# A nanobody against an FeS cluster biogenesis domain protein

The surface that this nanobody covers belongs to an FeS cluster biogenesis domain-containing protein from *Paenibacillus*. A short helix bearing both positive and negative charge runs into a loop rich in hydrophobic side chains. Neighbouring strands offer tyrosine rings and backbone hydrogen bonds, and a polar turn adds an aspartate.

Target sequence: MHITFTDSAVDQLKPHLQDGERSLKLLYDTEGCGCVVSGVPALMLVQEGEKDDVRGQGDPFEVLYQPRYEVFFEPKLTIDYSPQRRSFTLKSDNQIYTNELRFMRT

Starting nanobody: EVQLVESGGGLVQPGGSLTLSCAASGFSFSSNPMAWYRQAPGKKRELVAGVLGDVPIIYMDSVKGRFTISRDNAKNSVYLQMNSLRAEDTAVYYCAAAYLSGGGKLYWGQGTLVTVSS

Predicted starting complex, target first:
């Protein structure tokens, strides 16, 4: 899995990553309010990955992910940020996964 | 040995329906995430739908409301019900699995061809 961040996305994320003490994690948030709704992708700021997390390739930021959910992500992804919508987009060359990719700081 | 075998593809008219099946063997089926991908001629393979346990967790926007992913653990099978088919759905459809006991390796079937044409 390889994730490219656009300049707009970098500008939004860089202030949270400056010390190198935190990392980004791409996950499916199954704990949202949709018990009967499909999980949604989310980007989370973490101090430490979970034991099973894998370090993926990223440009410029490395991204952690869970191997069990890799089947739900295409190999090359892009994260963009729209200042107009004030939201992140997760997409591939083939499709948009979401235009409302949540950025979670826990 | 992990094996995934797709079936149910064929020629169908626009607006028609097909059910694809994927028979799985060689791993603990009920605990592994499963997905359907497709690849149209001259295009990259794209994610279509995914299921975790018995709960659908993702559908691509272009298939929402038309396609349904499901699984039957008793038959070690995952299904893709395709309704209201369009010419743009023409592709080879692949079953995919994340085999967690095998180090999280992805496994792919050989594919089944779906042609939507009048």
């Amino acid at each position: 899995m390889h994730i490219t961040f656009t300049d707009s996305a970098v500008d939004q994320l860089k202030p949270h990553l400056q010390d190198g003490e935190r990392s980004l994690k791409l996950l499916y948030d199954t704990e949202g309010c949709g018990c009967v709704v499909s999980g949604v992708p989310a980007l989370m700021l973490v101090q430490e990955g979970e034991k099973d997390d894998v370090r993926g390739q990223g440009d410029p930021f490395e991204v952690l992910y869970q191997p069990r959910y890799e089947v739900f992500f295409e190999p090359k992804l892009t994260i963009d940020y729209s200042p107009q919508r004030r939201s992140f987009t997760l997409k591939s060359d083939n499709q948009i996964y979401t235009n409302e990719l949540r950025f979670m700081r826990t | 040995e992990v094996q995934l075998v797709e079936s149910g593809g064929g020629l169908v008219q626009p607006g028609g329906s097909l059910t694809l099946s994927c028979a799985a063997s060689g791993f603990s089926f009920s605990s592994n995430p499963m997905a359907w991908y497709r690849q149209a001629p001259g295009k990259k393979r794209e994610l279509v739908a995914g299921v975790l346990g018995d709960v659908p967790i993702i559908y691509m926007d272009s298939v929402k409301g038309r396609f349904t992913i499901s699984r039957d653990n008793a038959k070690n099978s995952v299904y893709l019900q395709m309704n209201s088919l369009r010419a743009e759905d023409t592709a080879v459809y692949y079953c995919a699995a994340a085999y967690l006991s095998g180090g999280g390796k992805l496994y792919w079937g050989q594919g089944t061809l779906v042609t939507v044409s009048s």

All structures and changes in binding described here are computed from predicted complexes, and none is measured. Numbering runs sequentially along each chain and follows no antibody scheme. Residues belong to the nanobody unless marked as the target's.

In the starting complex, P33 and A35 of CDR1, framework L47, and L52 and I57 of CDR2 surround target F72. Framework Y37 hydrogen-bonds to the backbone of target V71 and F73, K44 pairs with target D93, and CDR3 lies against the helix. Each mutant is built from the current lead and compared with it, beginning with this design.

## The helix and its flanking strands

With I58G+L106R, computed binding goes up. In CDR3, L106 rests against target E70 and V71, whereas arginine forms a salt bridge with that glutamate and a hydrogen bond to the backbone of target F73. In CDR2, glycine gives up the packing of I58 against target Y28 and Y97, and only grazes the former. The new charge pair is the likelier source of the gain, although the two edits are not separated. This mutant becomes the current lead.

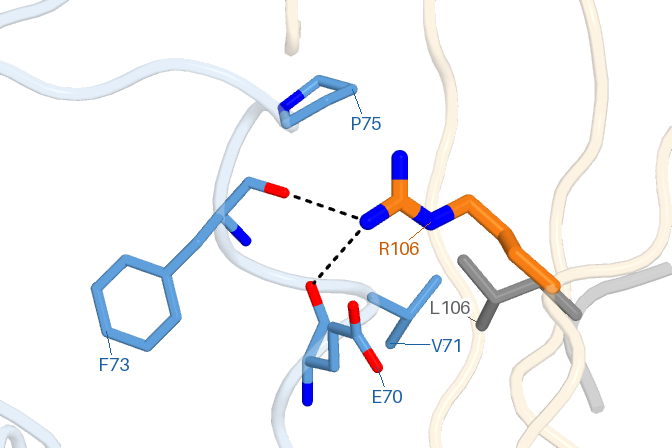
L106R beside target E70, V71, F73 and P75, with the old side chain in gray, the new one in orange and target residues in blue. These views use one predicted model apiece and draw its polar contacts as dashes; the text counts only contacts that most of the models share.

S31G+G50L+L100N sends computed binding far down. In the current lead, the backbone of S31 hydrogen-bonds to target R68, L100 leans on the same arginine, and G50 just reaches target F72. The mutant cannot be placed reliably, so its contacts are unknown. Leucine at 50 may crowd the phenylalanine, and asparagine at 100 may be a poor partner for the arginine's aliphatic stem. None of these edits is kept.

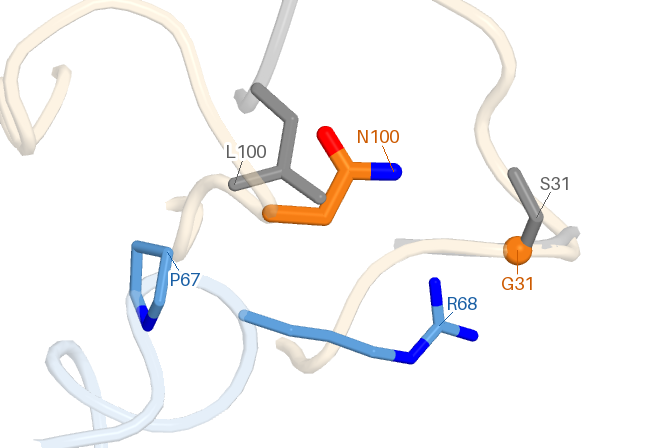
L100N and S31G near target P67 and R68, with the mutant laid onto the earlier design's pose.

For S30G+P56L, computed binding goes down, and the lead is unchanged. Neither S30 in CDR1 nor P56 in CDR2 has a steady partner on the target beforehand, and the mutant's binding geometry is uncertain. The contacts do not explain this loss.

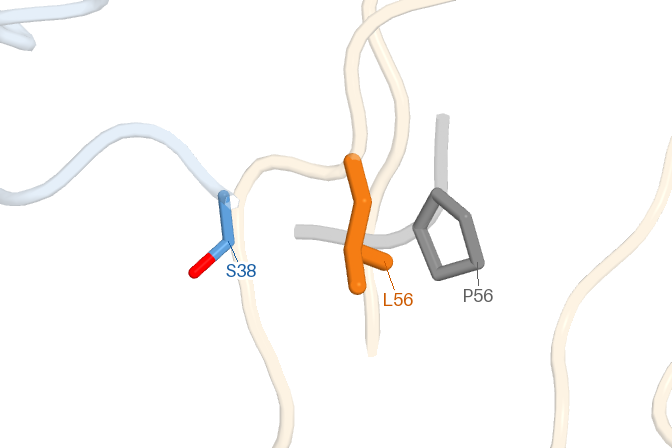
P56L shown with target S38.

P33A+I57L+R106P lowers computed binding sharply and is discarded. All three positions engage the target in the current lead: P33 meets target R68 and F72, I57 meets target Y28 and F72, and R106 pairs with target E70. No dependable complex emerges for the mutant. Proline cannot supply the salt bridge, and the other edits may loosen the fit around the phenylalanine.

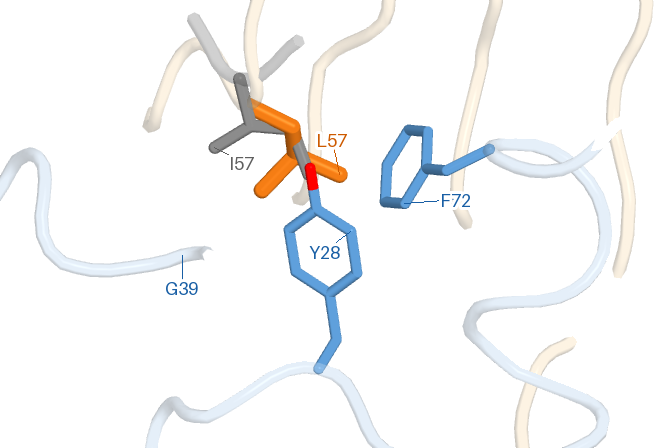
I57L among target Y28, G39 and F72, with the mutant superimposed on the earlier design's pose.

## The CDRs around target V71 and F72

Computed binding falls with L52F+L100N, so the lead stands. L52 normally fits against target Y69 and F72, and L100 against target R68. Where their replacements sit is unresolved. A rigid ring may fit less well than leucine beside two other rings, but L100N, which also appears in an earlier loss, could equally be responsible.

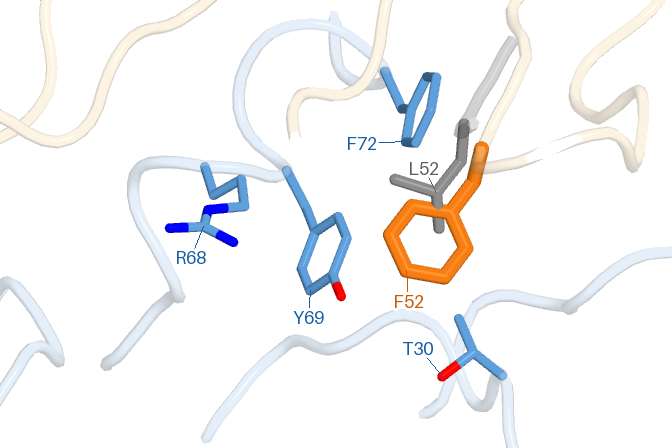
L52F with target T30, R68, Y69 and F72.

V55F+G104L takes computed binding a long way down and is set aside. V55 of CDR2 lies against target V36, while G104 of CDR3 only brushes target E70. Both edits add bulk, and the second also removes glycine's backbone freedom. Either might distort a loop, though the predicted complex is too uncertain to show it.

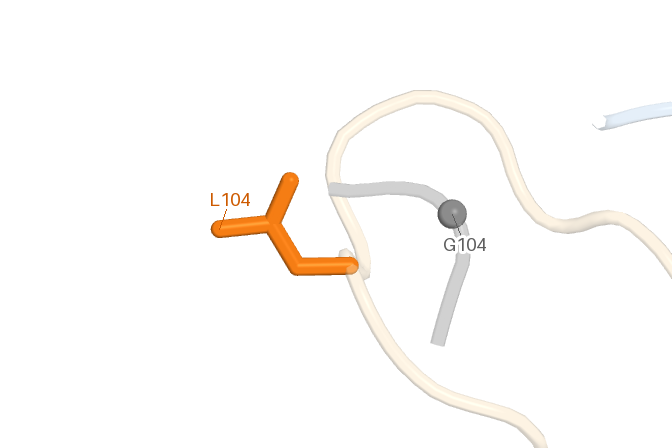
G104L with the mutant laid onto the earlier design's pose and no target residue near enough to draw.

G58I+Y99D+R106L leaves computed binding about level, and the current lead is retained. I58 regains target Y28 and Y97, and I57 adds packing against target G39. L106 trades the arginine's salt bridge and hydrogen bond for nonpolar contact with target E70 and V71. Position 99 in CDR3 has no steady contact in either form. This mutant is simply the starting design plus Y99D, so its parity with the lead hints that the aspartate helps indirectly.

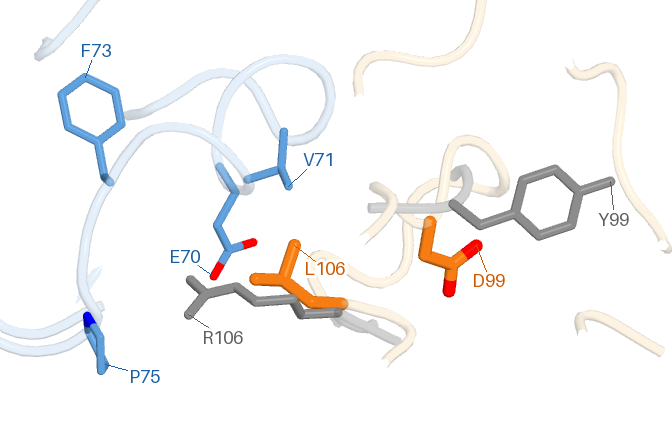
R106L and Y99D shown with target E70, V71, F73 and P75.

After M34F+A96G, computed binding drops steeply, and neither edit is carried forward. M34 in CDR1 makes only glancing contact with target V71 and F72, as does A96 at the base of CDR3 with target V71. The mutant has no well-defined placement. With so little direct contact to lose, the cause may be disturbed packing beneath the nanobody's own loops.

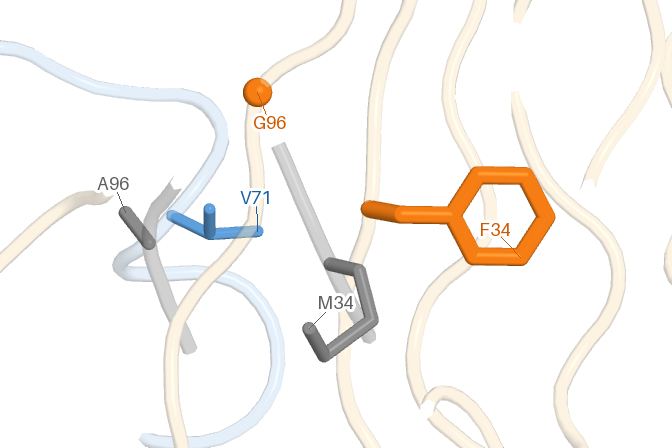
M34F and A96G near target V71.

P33L+A35Y+L52P drives computed binding far down and is rejected. In the current lead, P33 and L52 both press on target F72, and A35 lightly touches target V71. The new contacts cannot be read with confidence. Larger side chains at 33 and 35 plausibly fill space that the target loop needs, while proline may bend CDR2.

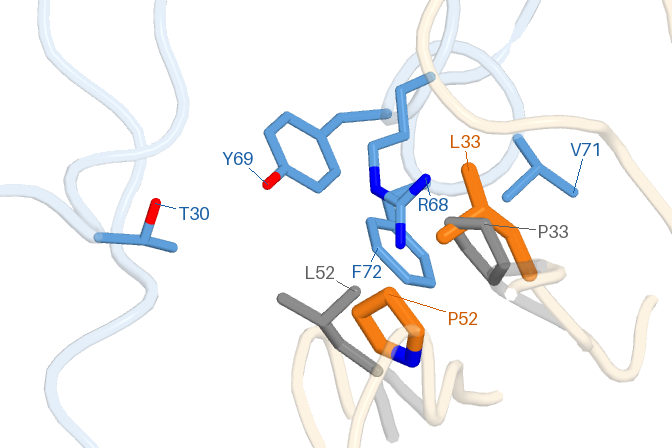
P33L and L52P beside target T30, R68, Y69, V71 and F72, with the mutant overlaid on the earlier design's pose.

With L52Q+I57N+G104D, computed binding goes down, leaving the lead in place. L52 and I57 together cover target Y28, Y69 and F72, and polar amides should be less suited to burial against these rings. Aspartate at 104 may also bring a like charge near target E70. Both explanations are inferences, since the mutant's orientation is unreliable.

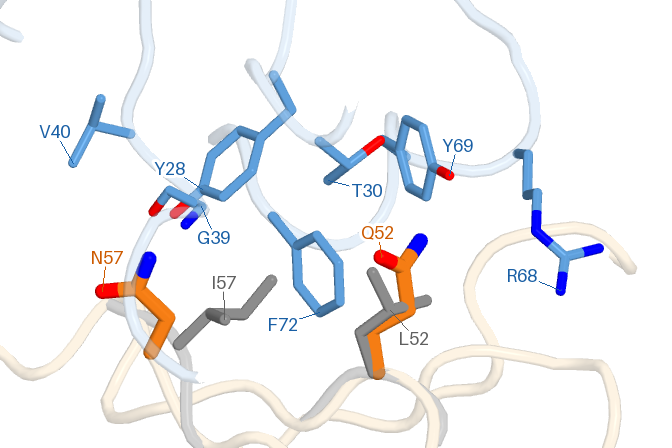
L52Q and I57N with target residues including Y28, Y69 and F72, the mutant being laid onto the earlier design's pose.

## CDR2 and the strands at target Y28 and G39

S31D+G58I+G102L raises computed binding and becomes the current lead. The restored I58 lies against target Y28 and F72, this time with R106 also present. D31 loses the backbone hydrogen bond to target R68, and position 102 in CDR3 has no steady contact before or after. In the framework, K44 gains a backbone hydrogen bond to target N94 and M60 reaches target Y97, while L47 loses its backbone bond to target E74. Covering the aromatic rings with isoleucine is a reasonable explanation, but the credit cannot be divided among the edits.

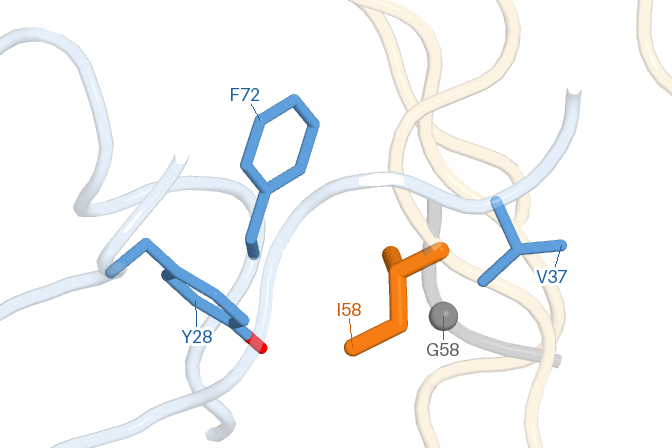
G58I beside target Y28, V37 and F72.

Computed binding goes far up with M34V+P56L, which takes over as the lead. P56 at this stage touches target V36, whereas leucine spreads across target Y28, G39, Y69 and F72. V34, like the methionine, only skims target F72. P33 gains contact with target V71 and L52 with target R68, while L47 leaves target E74 and R106 loses its bond to the backbone of target F73.

Leucine appears to fill a hydrophobic hollow. Yet the same edit lowers computed binding when paired with S30G in an earlier lead, so any benefit may depend on its surroundings, such as V34 or I58.

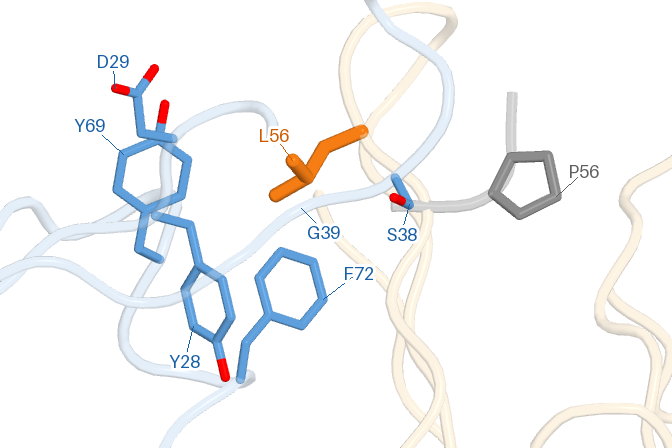
P56L among target Y28, D29, S38, G39, Y69 and F72, with the old binder laid onto the new pose.

D54G+L56D brings a large fall in computed binding and is not kept. D56 leaves the aromatic group to lie against target T30 and hydrogen-bond with it, and G54 loses a faint contact with target V36. Y59 gains a backbone hydrogen bond to target S38, R106 recovers its bond to target F73, and K44 is no longer close to the like charge of target K76. These polar gains seem too small to repay the lost hydrophobic packing, although glycine at 54 may also loosen the loop.

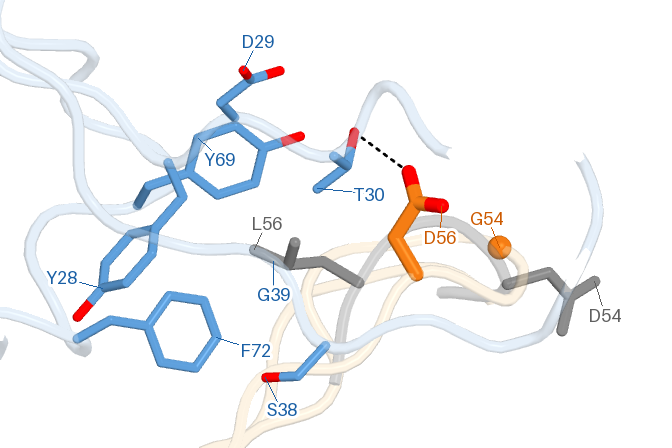
L56D and D54G with target residues including Y28, T30, S38, Y69 and F72.

For S30G+V55I+Y99D, computed binding goes up, and all three edits enter the current lead. V55 grazes only target V36, while the longer isoleucine also brushes target T30 and V37. Positions 30 and 99 remain without steady partners. L52 loses contact with target R68, L56 with target Y69, and R106 gives up a hydrogen bond to the backbone of target E70. These changes do not readily explain the gain, though it agrees with the earlier hint about Y99D.

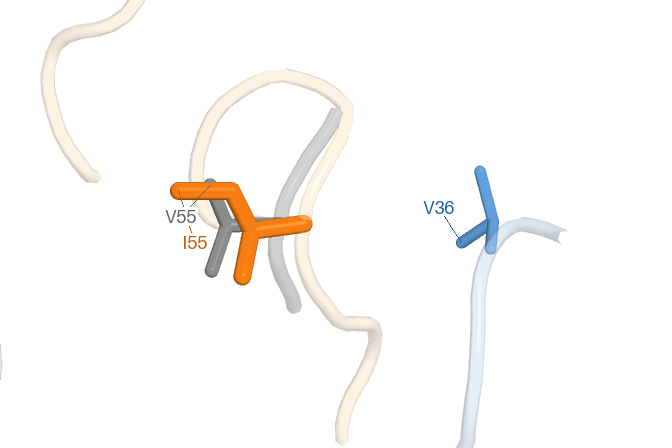
V55I next to target V36.

A35I+I58M pushes computed binding sharply down, so the lead holds. I35 touches target V71 as well as F72, while M58 keeps target Y28 and F72 but loses target G39. K44 adds packing against target N94, and L56 against target Y69 and F72. However, Y37 loses both hydrogen bonds to the backbone of target V71 and F73, and P33 parts from target R68. The bulkier residue at 35 may wedge the target loop away from Y37, in which case extra packing comes at the cost of well-placed hydrogen bonds.

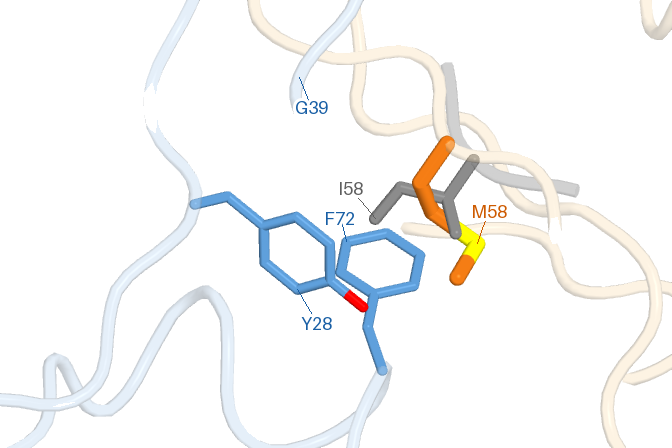
I58M beside target Y28, G39 and F72.

With V34M+L56P, computed binding goes far down, and the edits are dropped. M34 makes the same faint contact with target F72 as valine does. Proline gives up the leucine's contact with target G39 and merely grazes target V37. I58 also loses target G39, and L100 loses target P67. This reversal supports the value of V34 and L56 as a pair, without separating them.

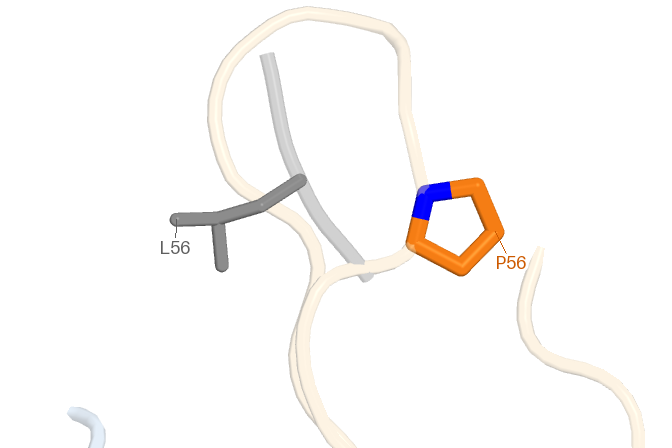
L56P with the old binder laid onto the new pose and no target residue near enough to draw.

## The interface as a whole

The best design overall is the lead produced by S30G+V55I+Y99D. It differs from the start by S30G+S31D+M34V+V55I+P56L+Y99D+G102L+L106R. Its computed binding is far above that of the starting nanobody, and its interface is predicted with confidence.

Final nanobody: EVQLVESGGGLVQPGGSLTLSCAASGFSFGDNPVAWYRQAPGKKRELVAGVLGDILIIYMDSVKGRFTISRDNAKNSVYLQMNSLRAEDTAVYYCAAADLSLGGKRYWGQGTLVTVSS

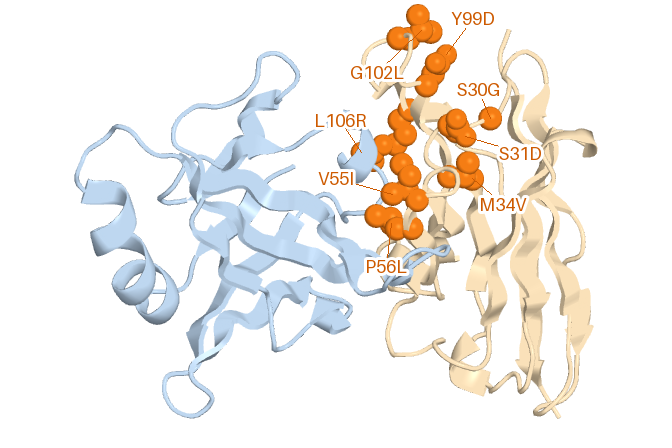
The whole final complex, with the target in pale blue, the binder in pale orange and side chains that differ from the start as orange spheres.

The predictions favor a close hydrophobic fit around target F72, built from compact P33 and A35 and aliphatic L47, L52 and I58. Beside it, they favor leucine at 56 together with valine at 34, while I57 pairs its backbone with target V37 and G39. At the helix, L100 covers target P67 and R68, and arginine at 106 complements target E70, although leucine there is tolerated in one combination.

Framework Y37 and K44 supply polar anchors to the target's loop backbone and to target D93. Neither is edited, so their importance is inferred from contacts. G30, D31, D99 and L102 arrive in improved mutants but have no steady contact or individually established role.

The predictions disfavor combinations that add bulk at 33 to 35 or at 50, put polar side chains at 52, 56, 57 or 100, replace G104, or introduce proline at 52, 56 or 106. Because these edits come in groups, each warning is provisional. Overall, the favored binder covers the target's aromatic rings with aliphatic side chains from CDR2 and leaves the target loop room to hydrogen-bond with Y37.